Designing a nanobody against a Bacillaceae antibiotic biosynthesis monooxygenase

This site asks a binder to satisfy several kinds of chemistry at once. Its helices mix nonpolar, polar and charged side chains, and the neighboring strands are rich in arginine and lysine. Covering such a surface displaces water, so the binder must fit its shape while finding partners for the polar groups it buries.

The target sequence is: MQLQLRLLQANEEKGGELFRSLSKVAKSSREENGCIQYVLHRSLEDEDVYVLYETWTDEEALHNHIQSAHYQTYRSEIEPIVKDRSVYKLEKLGS

The starting nanobody is: EVQLVESGGGVVQPGGSLRLSCVASRIGYILYVMAWYRQTPGNQRDWLATILVDGKTVYADSVKGRFTVSRDNAKNTVYLQMNSLRPEDTALYYCRDLDNEYWGQGTLVTVSS

Folding the sequences together gives this model.
């Protein structure tokens, strides 16, 4: 199981555009084989910050996601409007 | 554990050209969505261009028409072709793996007479 958080901070006044792009890719991503979860969040502390919480069945599922048409479209849309980004690859720890 | 390695930097005259390369240090590591950045002392790293897995490219307005990003997936390499270089293009140039948050150490480009 592949678990990751992706944090994206929009340029000033670009938060709405970022949200629209993320909403589209999230909808398509949830339809992929191997997508367990794909949940979009917005920071309560900074309205220009969005977080994707993603869970994939395995590395191949994530690889196929990155190569998908909807992923490529989303990336081309957000590249000029995101000023900061991070991704965290996560291991679930025992309770 | 993965290091991106830039190469091809150097000193050129204004109007000159350089081609930068970016590879991963680990054999078998696949480059997906990749970007080029540059940085001058005391400033943030500036995004220049992104290349998608299918080869689609997006450029910052400051370099559009002069810089071309490309990839050779058989060699697992991403390139930045820089043409019509100007003194203000002098910077440390980085490649970045946008899906795994790896940066290279940078390659220096100096444009001066």
């Amino acid at each position: 199981m592949q678990l990751q958080l992706r944090l994206l901070q929009a340029n000033e006044e670009k938060g709405g555009e970022l949200f629209r792009s993320l909403s589209k890719v999230a909808k398509s991503s949830r339809e992929e084989n191997g997508c367990i979860q794909y949940v979009l969040h917005r920071s309560l502390e900074d309205e220009d910050v969005y977080v994707l919480y993603e869970t994939w069945t395995d590395e191949e599922a994530l690889h196929n996601h990155i190569q998908s048409a909807h992923y490529q479209t989303y990336r081309s849309e957000i590249e000029p409007i995101v000023k900061d980004r991070s991704v965290y690859k996560l291991e679930k720890l025992g309770s | 554990e993965v290091q991106l390695v830039e190469s091809g930097g150097g000193v050129v005259q204004p109007g000159g050209s350089l081609r930068l390369s970016c590879v991963a240090s680990r054999i078998g590591y696949i480059l997906y969505v990749m970007a080029w950045y540059r940085q001058t002392p005391g400033n943030q790293r500036d995004w220049l261009a992104t290349i998608l897995v299918d080869g689609k490219t997006v450029y910052a307005d400051s370099v559009k028409g002069r810089f071309t990003v490309s990839r050779d997936n058989a060699k697992n390499t991403v390139y930045l072709q820089m043409n019509s270089l100007r003194p203000e293009d002098t910077a440390l140039y980085y490649c970045r793996d946008l899906d795994n948050e790896y940066w290279g150490q940078g390659t220096l480009v100096t444009v001066s007479s």

Numbering is sequential along each chain and follows no antibody scheme. Every substitution is made in the binder and compared with the parent sequence, meaning the best design so far. All structures and outcomes here are computed, with each verdict coming from a modelled interface and none from a laboratory measurement.

The first trial, E101G in CDR3, is predicted to bind far worse. E101 lies against target strand residues S86 and V87, and without its side chain the model cannot place the binder reliably. Glycine offers less surface and loosens the backbone, and either effect could be responsible.

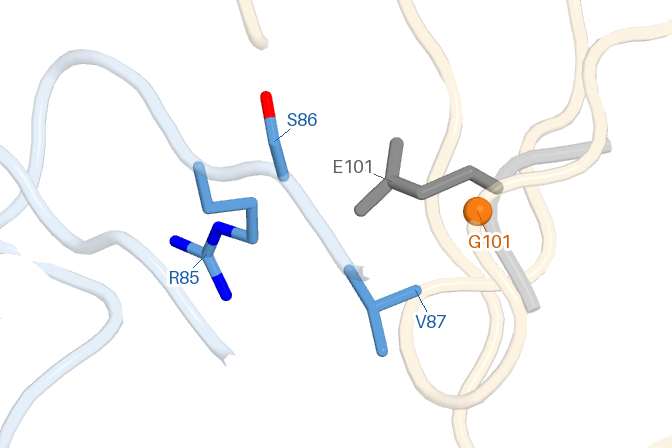
E101G near target R85, S86 and V87, with the old side chain gray, the new one orange and target residues blue, as in all close-ups. Dashes in these pictures mark polar contacts in a single prediction; some don't hold up in repeat predictions, and the text doesn't count them.

Trial 2 combines D54G and V58I in CDR2 with N100D in CDR3, and ranks far lower. D54 and V58 only graze the target, while N100 hydrogen-bonds to target K89. Aspartate might seem a natural partner for that lysine, but the variant has no dependable binding arrangement, and the three effects cannot be separated.

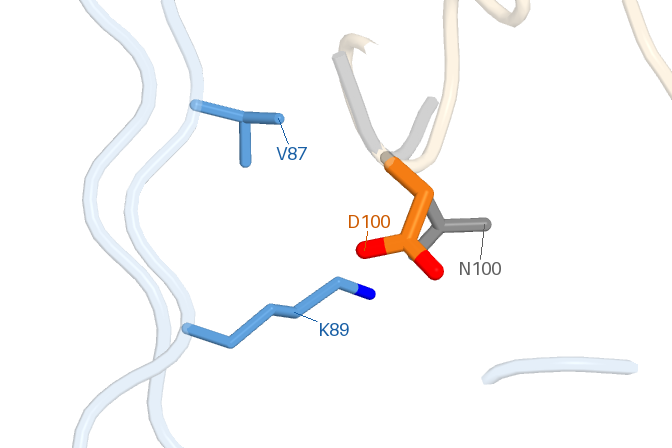
N100D near target V87 and K89, with the variant laid onto the earlier pose.

With Y32K, V53N and R96E in trial 3, predicted binding is greatly reduced. In the parent, Y32 of CDR1 rests on target H63 and I66, V53 meets target Q72, and R96 hydrogen-bonds to the backbone of target R85. Reversing the charge at 96 could relieve repulsion from R85, but all three loops are altered together and the placement becomes uncertain.

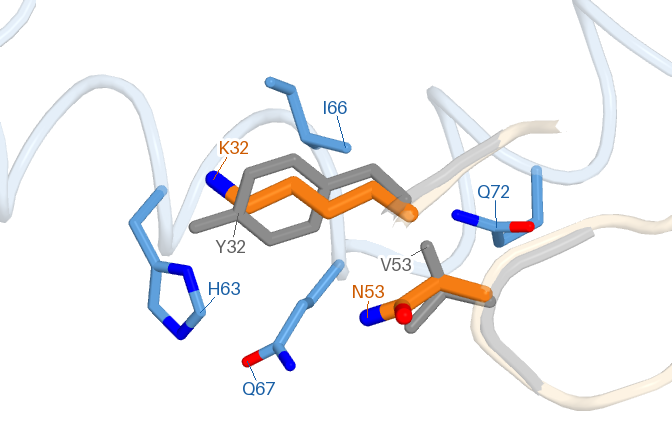
Y32K and V53N near target H63, I66, Q67 and Q72, with the variant laid onto the earlier pose.

Trial 4, V53L alone, is expected to be a much weaker binder. V53 touches target Q72 and also hydrogen-bonds to it through the backbone. Leucine keeps the nonpolar character, yet no clear docking results, suggesting that valine's compact, branched shape matters.

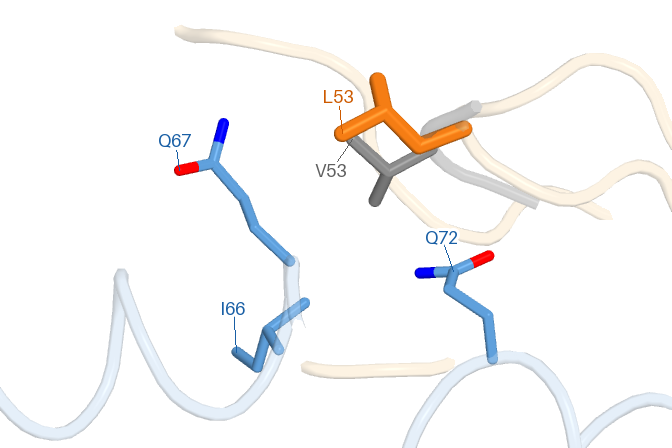
V53L near target I66, Q67 and Q72.

In trial 5, T50K in CDR2 is computed to be highly unfavorable. T50 sits against target E79 and hydrogen-bonds to it. Lysine could in principle form a salt bridge there, but the model finds no convincing complex. The long side chain may not fit where threonine does.

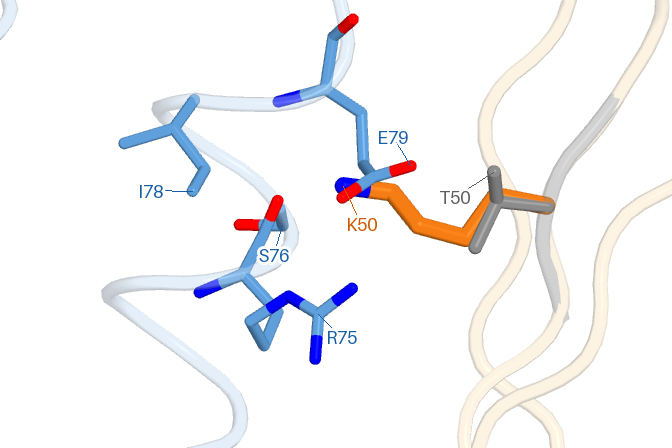
T50K near target R75, S76, I78 and E79, with the variant laid onto the earlier pose.

Trial 6 brings together V33E, V53I and L98F, and is predicted to bind much worse. V33 just reaches target Y71 and R75, V53 contacts target Q72, and L98 leans on R75. A new charge and two larger side chains leave the docking unresolved, with no single cause identifiable.

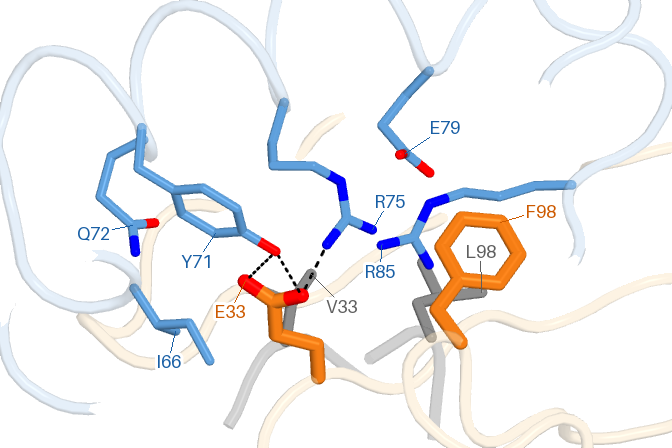
L98F and V33E near target I66, Y71, Q72, R75, E79 and R85.

Trial 7, V33I in CDR1, is expected to be a much stronger binder. Where valine only skims target Y71 and R75, isoleucine settles against both and against target Q72. Its extra carbon probably fills a gap beside the helix. Binder D99 also gains a backbone hydrogen bond to target K89, and binder R96 no longer sits near the like charge of target R85. V33I is carried forward.

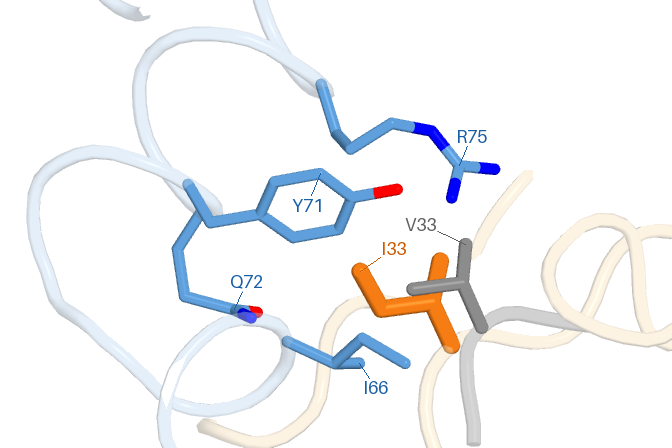
V33I near target I66, Y71, Q72 and R75.

For I30K, D54S and L98S in trial 8, predicted binding is improved. In this parent, L98 touches target R85 and makes a backbone hydrogen bond to target R6. Serine keeps the R85 contact but hydrogen-bonds to target R75 instead, and binder R96 gains contacts with R85. K30 newly brushes target Q67, while S54, like D54, only grazes target Q72. The serine at 98 is a plausible contributor, though its effect is not isolated. All three substitutions join the parent sequence.

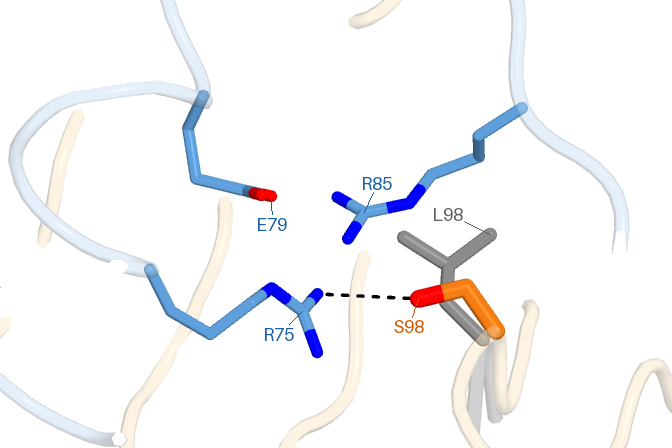
L98S near target R75, E79 and R85.

Trial 9, S98R, ranks much lower. Arginine gains a salt bridge to target E79 and backbone hydrogen bonds to target R75 and R85, but puts its positive charge close to R75. Binder I33 loses target Y71, and binder V53 loses target Q72. Repulsion and the disturbed helix contacts seem to outweigh the new bonds.

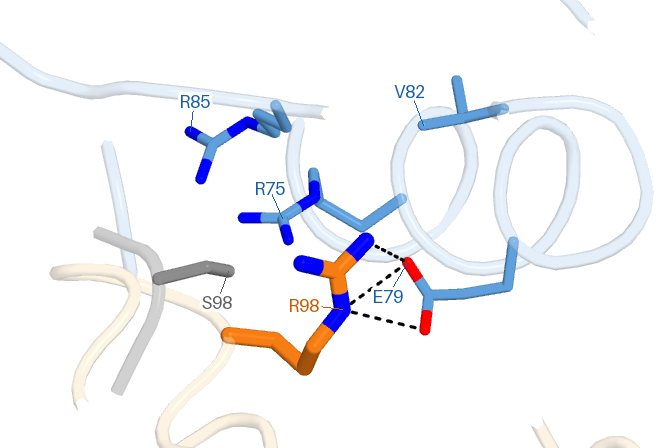
S98R near target R75, E79, V82 and R85.

L52N, in CDR2, is computed to be very unfavorable in trial 10. L52 lies against target Q72, whereas asparagine hydrogen-bonds to target Q67 with the binder docked differently. The leucine's nonpolar surface probably helps hold the original arrangement.

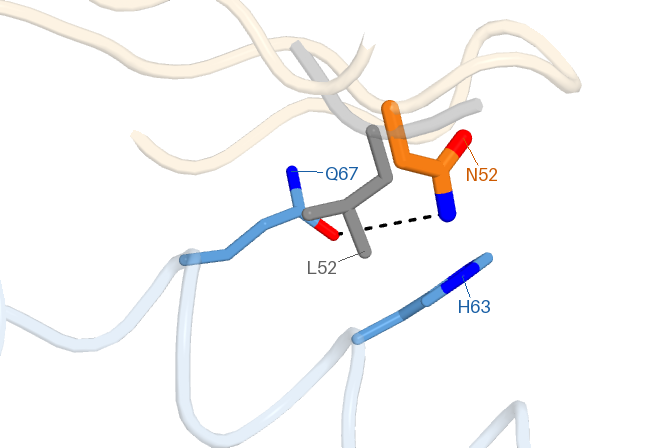
L52N near target H63 and Q67, with the old binder laid onto the new pose.

Trial 11, with T50A, V58M and E101Q, is predicted to bind far worse. Alanine still touches target E79 but cannot make threonine's hydrogen bond. Methionine keeps target S76 and trades target P80 for E79, while glutamine preserves glutamate's contacts with target S86 and V87. Binder L52 and V53 both lose target Q72, which points toward a disturbance in CDR2 without singling out a substitution.

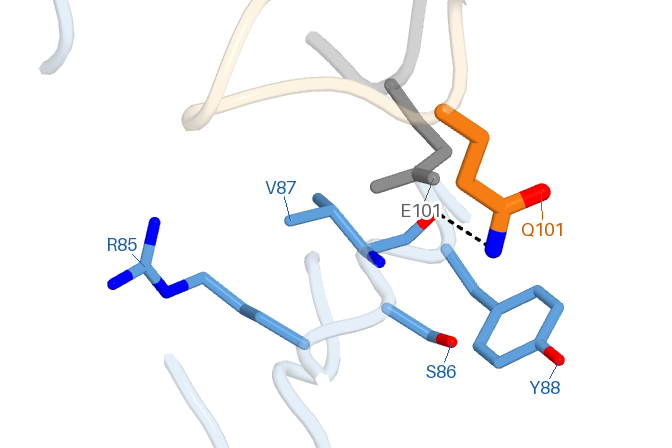
E101Q near target R85, S86, V87 and Y88.

The combination of K30Q, T50H and V58K in trial 12 ranks far below the parent sequence. K30 has little contact to lose, but T50 bonds to target E79 and V58 covers target S76 and P80. The variant cannot be placed with confidence, possibly because larger side chains crowd this end of the helix.

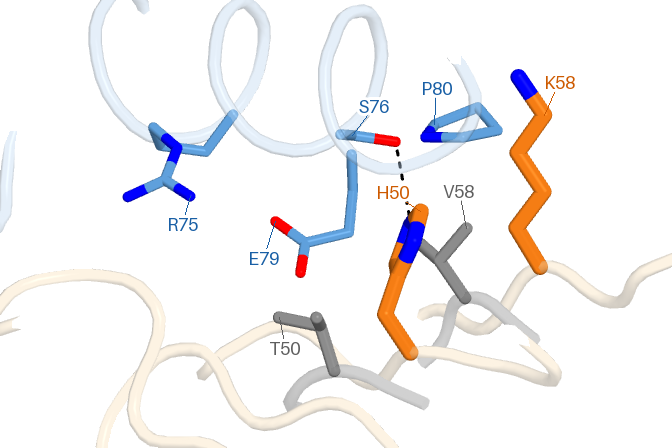
T50H and V58K near target R75, S76, E79 and P80.

In trial 13, V58F is expected to make a far weaker binder. Phenylalanine contacts target E79 and P80 where valine contacts S76 and P80, and the whole binder shifts. Framework residue W47 loses target E79 and P80, and binder I33 loses target Y71. The ring appears to win its own contacts at the expense of others.

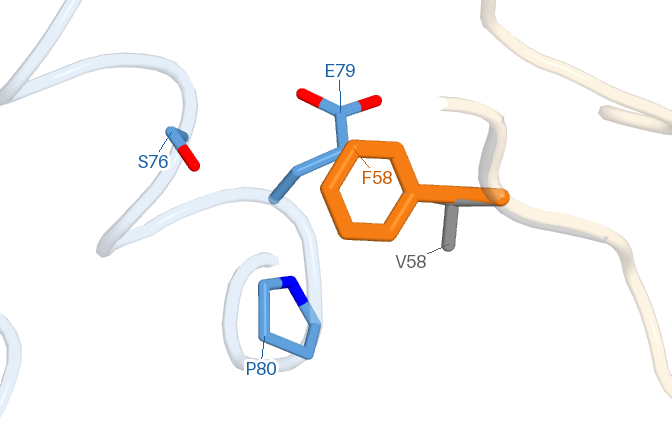
V58F near target S76, E79 and P80, with the old binder laid onto the new pose.

Trial 14 introduces T50L, S98Y and N100V, and predicted binding is sharply reduced. The parent residues hydrogen-bond to target E79, R75 and K89, respectively. Leucine and valine side chains cannot make such bonds, and tyrosine holds its hydroxyl much farther out than serine. No trustworthy arrangement emerges to show which matters most.

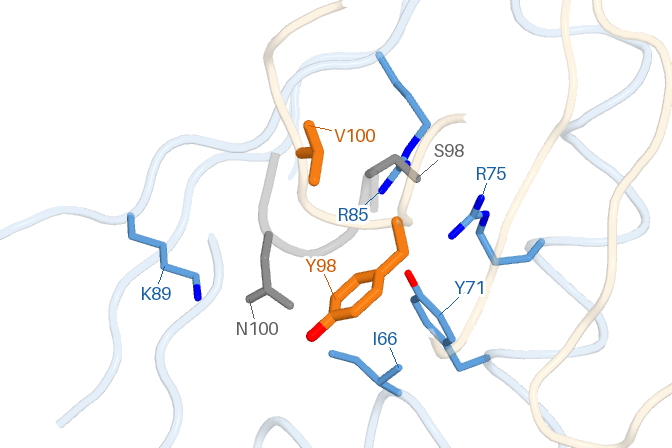
S98Y and N100V near target I66, Y71, R75, R85 and K89.

Trial 15, T50L alone, ranks lower. Leucine touches target R75 and E79 but gives up the hydrogen bond to E79, and new CDR3 bonds to target R85 evidently do not compensate. Threonine's small size and hydroxyl both seem useful. The loss is milder than in trial 14, so S98Y, N100V or both probably add to that one.

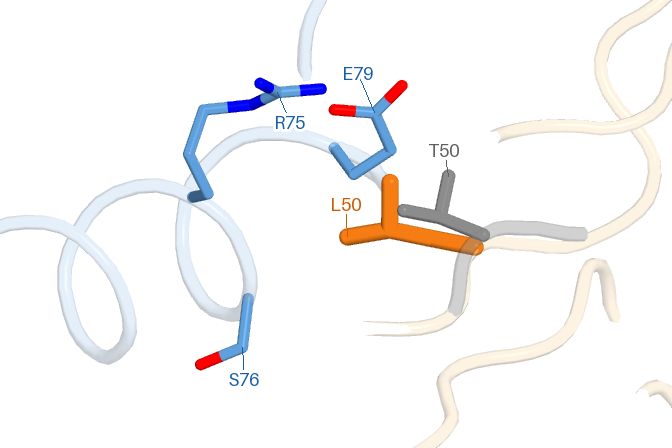
T50L near target R75, S76 and E79.

With I33V, L52I and S98L, trial 16 is computed to be strongly unfavorable, and its docking is uncertain. It undoes two retained substitutions, shortening the side chain against target Y71, Q72 and R75 and removing the hydroxyl that bonds to R75. It also reshapes the residue at 52, which meets Q72, so the loss cannot be assigned to the reversions alone.

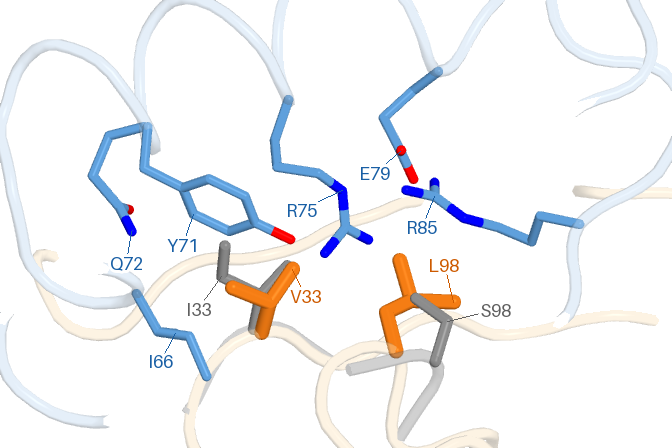
S98L and I33V near target I66, Y71, Q72, R75, E79 and R85, with the variant laid onto the earlier pose.

Trial 17 makes T50N, S98F and D99W, and is predicted to bind much worse. T50 and S98 bond to target E79 and R75, while D99 forms salt bridges with target R6 and R75, hydrogen-bonds to target Y71 and touches target I66. Two adjacent rings may overfill the space, but the modelled complex is too uncertain to tell.

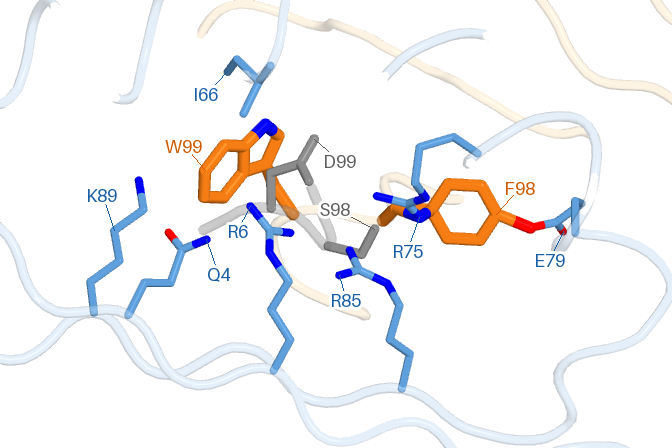
D99W and S98F near target Q4, R6, I66, R75, E79, R85 and K89.

Trial 18, D99F, is expected to be a stronger binder. Aspartate's salt bridges and its bond to target Y71 disappear. Phenylalanine instead nestles against target R6, L62 and I66, with a backbone hydrogen bond to R6. Binder I33 loses target Q72 and R75, but L52, V53 and S54 gain contacts with target R75, I66 and Q72, respectively. Covering the nonpolar patch probably repays the lost charge pairs, which carry a cost in shedding water. D99F enters the parent sequence.

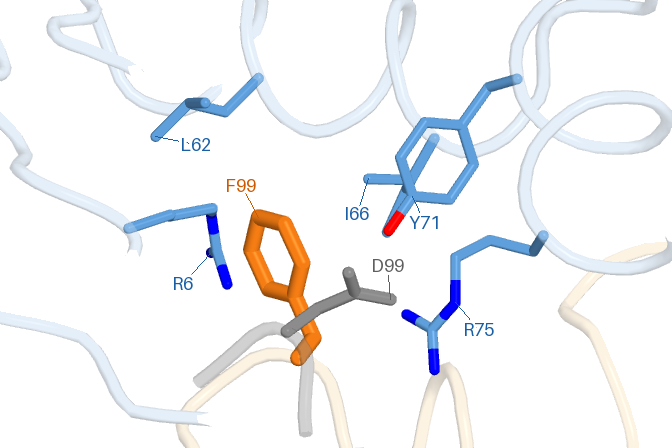
D99F near target R6, L62, I66, Y71 and R75.

With K56S in trial 19, predicted binding is essentially unchanged. K56 in CDR2 hydrogen-bonds to target S76, and serine makes no consistent contact, so that bond apparently contributes little. The parent keeps K56.

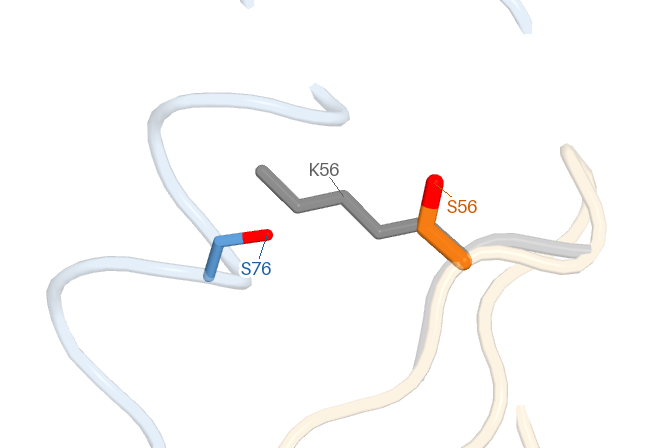
K56S near target S76.

The best design overall comes from trial 18 and carries I30K, V33I, D54S, L98S and D99F. It has a confidently modelled interface and is predicted to bind far better than the start.

Its sequence is: EVQLVESGGGVVQPGGSLRLSCVASRIGYKLYIMAWYRQTPGNQRDWLATILVSGKTVYADSVKGRFTVSRDNAKNTVYLQMNSLRPEDTALYYCRDSFNEYWGQGTLVTVSS

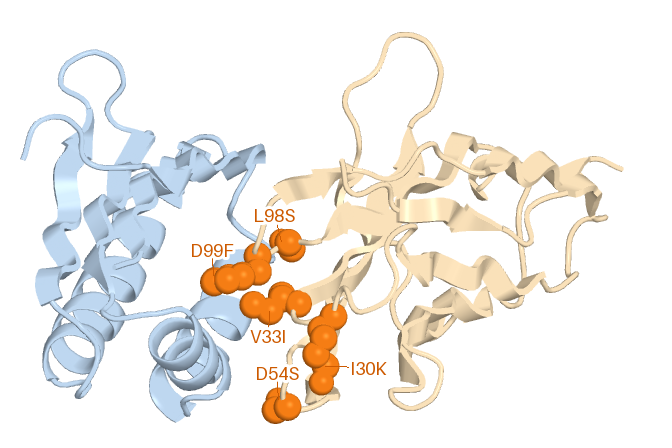
The final complex, with the target pale blue, the binder pale orange and side chains that differ from the start as orange spheres.

The predictions favor well-fitted nonpolar side chains over target L62, I66 and Y71: isoleucine at binder position 33 and phenylalanine at 99, supported by Y32. Along the rest of the helical surface, they favor keeping L52 against target Q72 and R75, a compact valine at both 53 and 58, and threonine at 50 to hydrogen-bond with target E79, beside W47.

Toward the target's positive residues, the preferred design uses polar partners, with S98 for target R75, N100 for target K89, R96 for the backbone of target R85, and E101 for target R6, R85, S86 and V87. The evidence at 96 and 100, and for serine at 98, comes largely from combined substitutions and is less certain. Position 56 appears tolerant.

The predictions argue against lysine or leucine at 50, asparagine at 52, leucine at 53, phenylalanine at 58, arginine at 98 and glycine at 101. At this site, a new salt bridge or hydrogen bond is not expected to help if making it disrupts the close fit against the helices.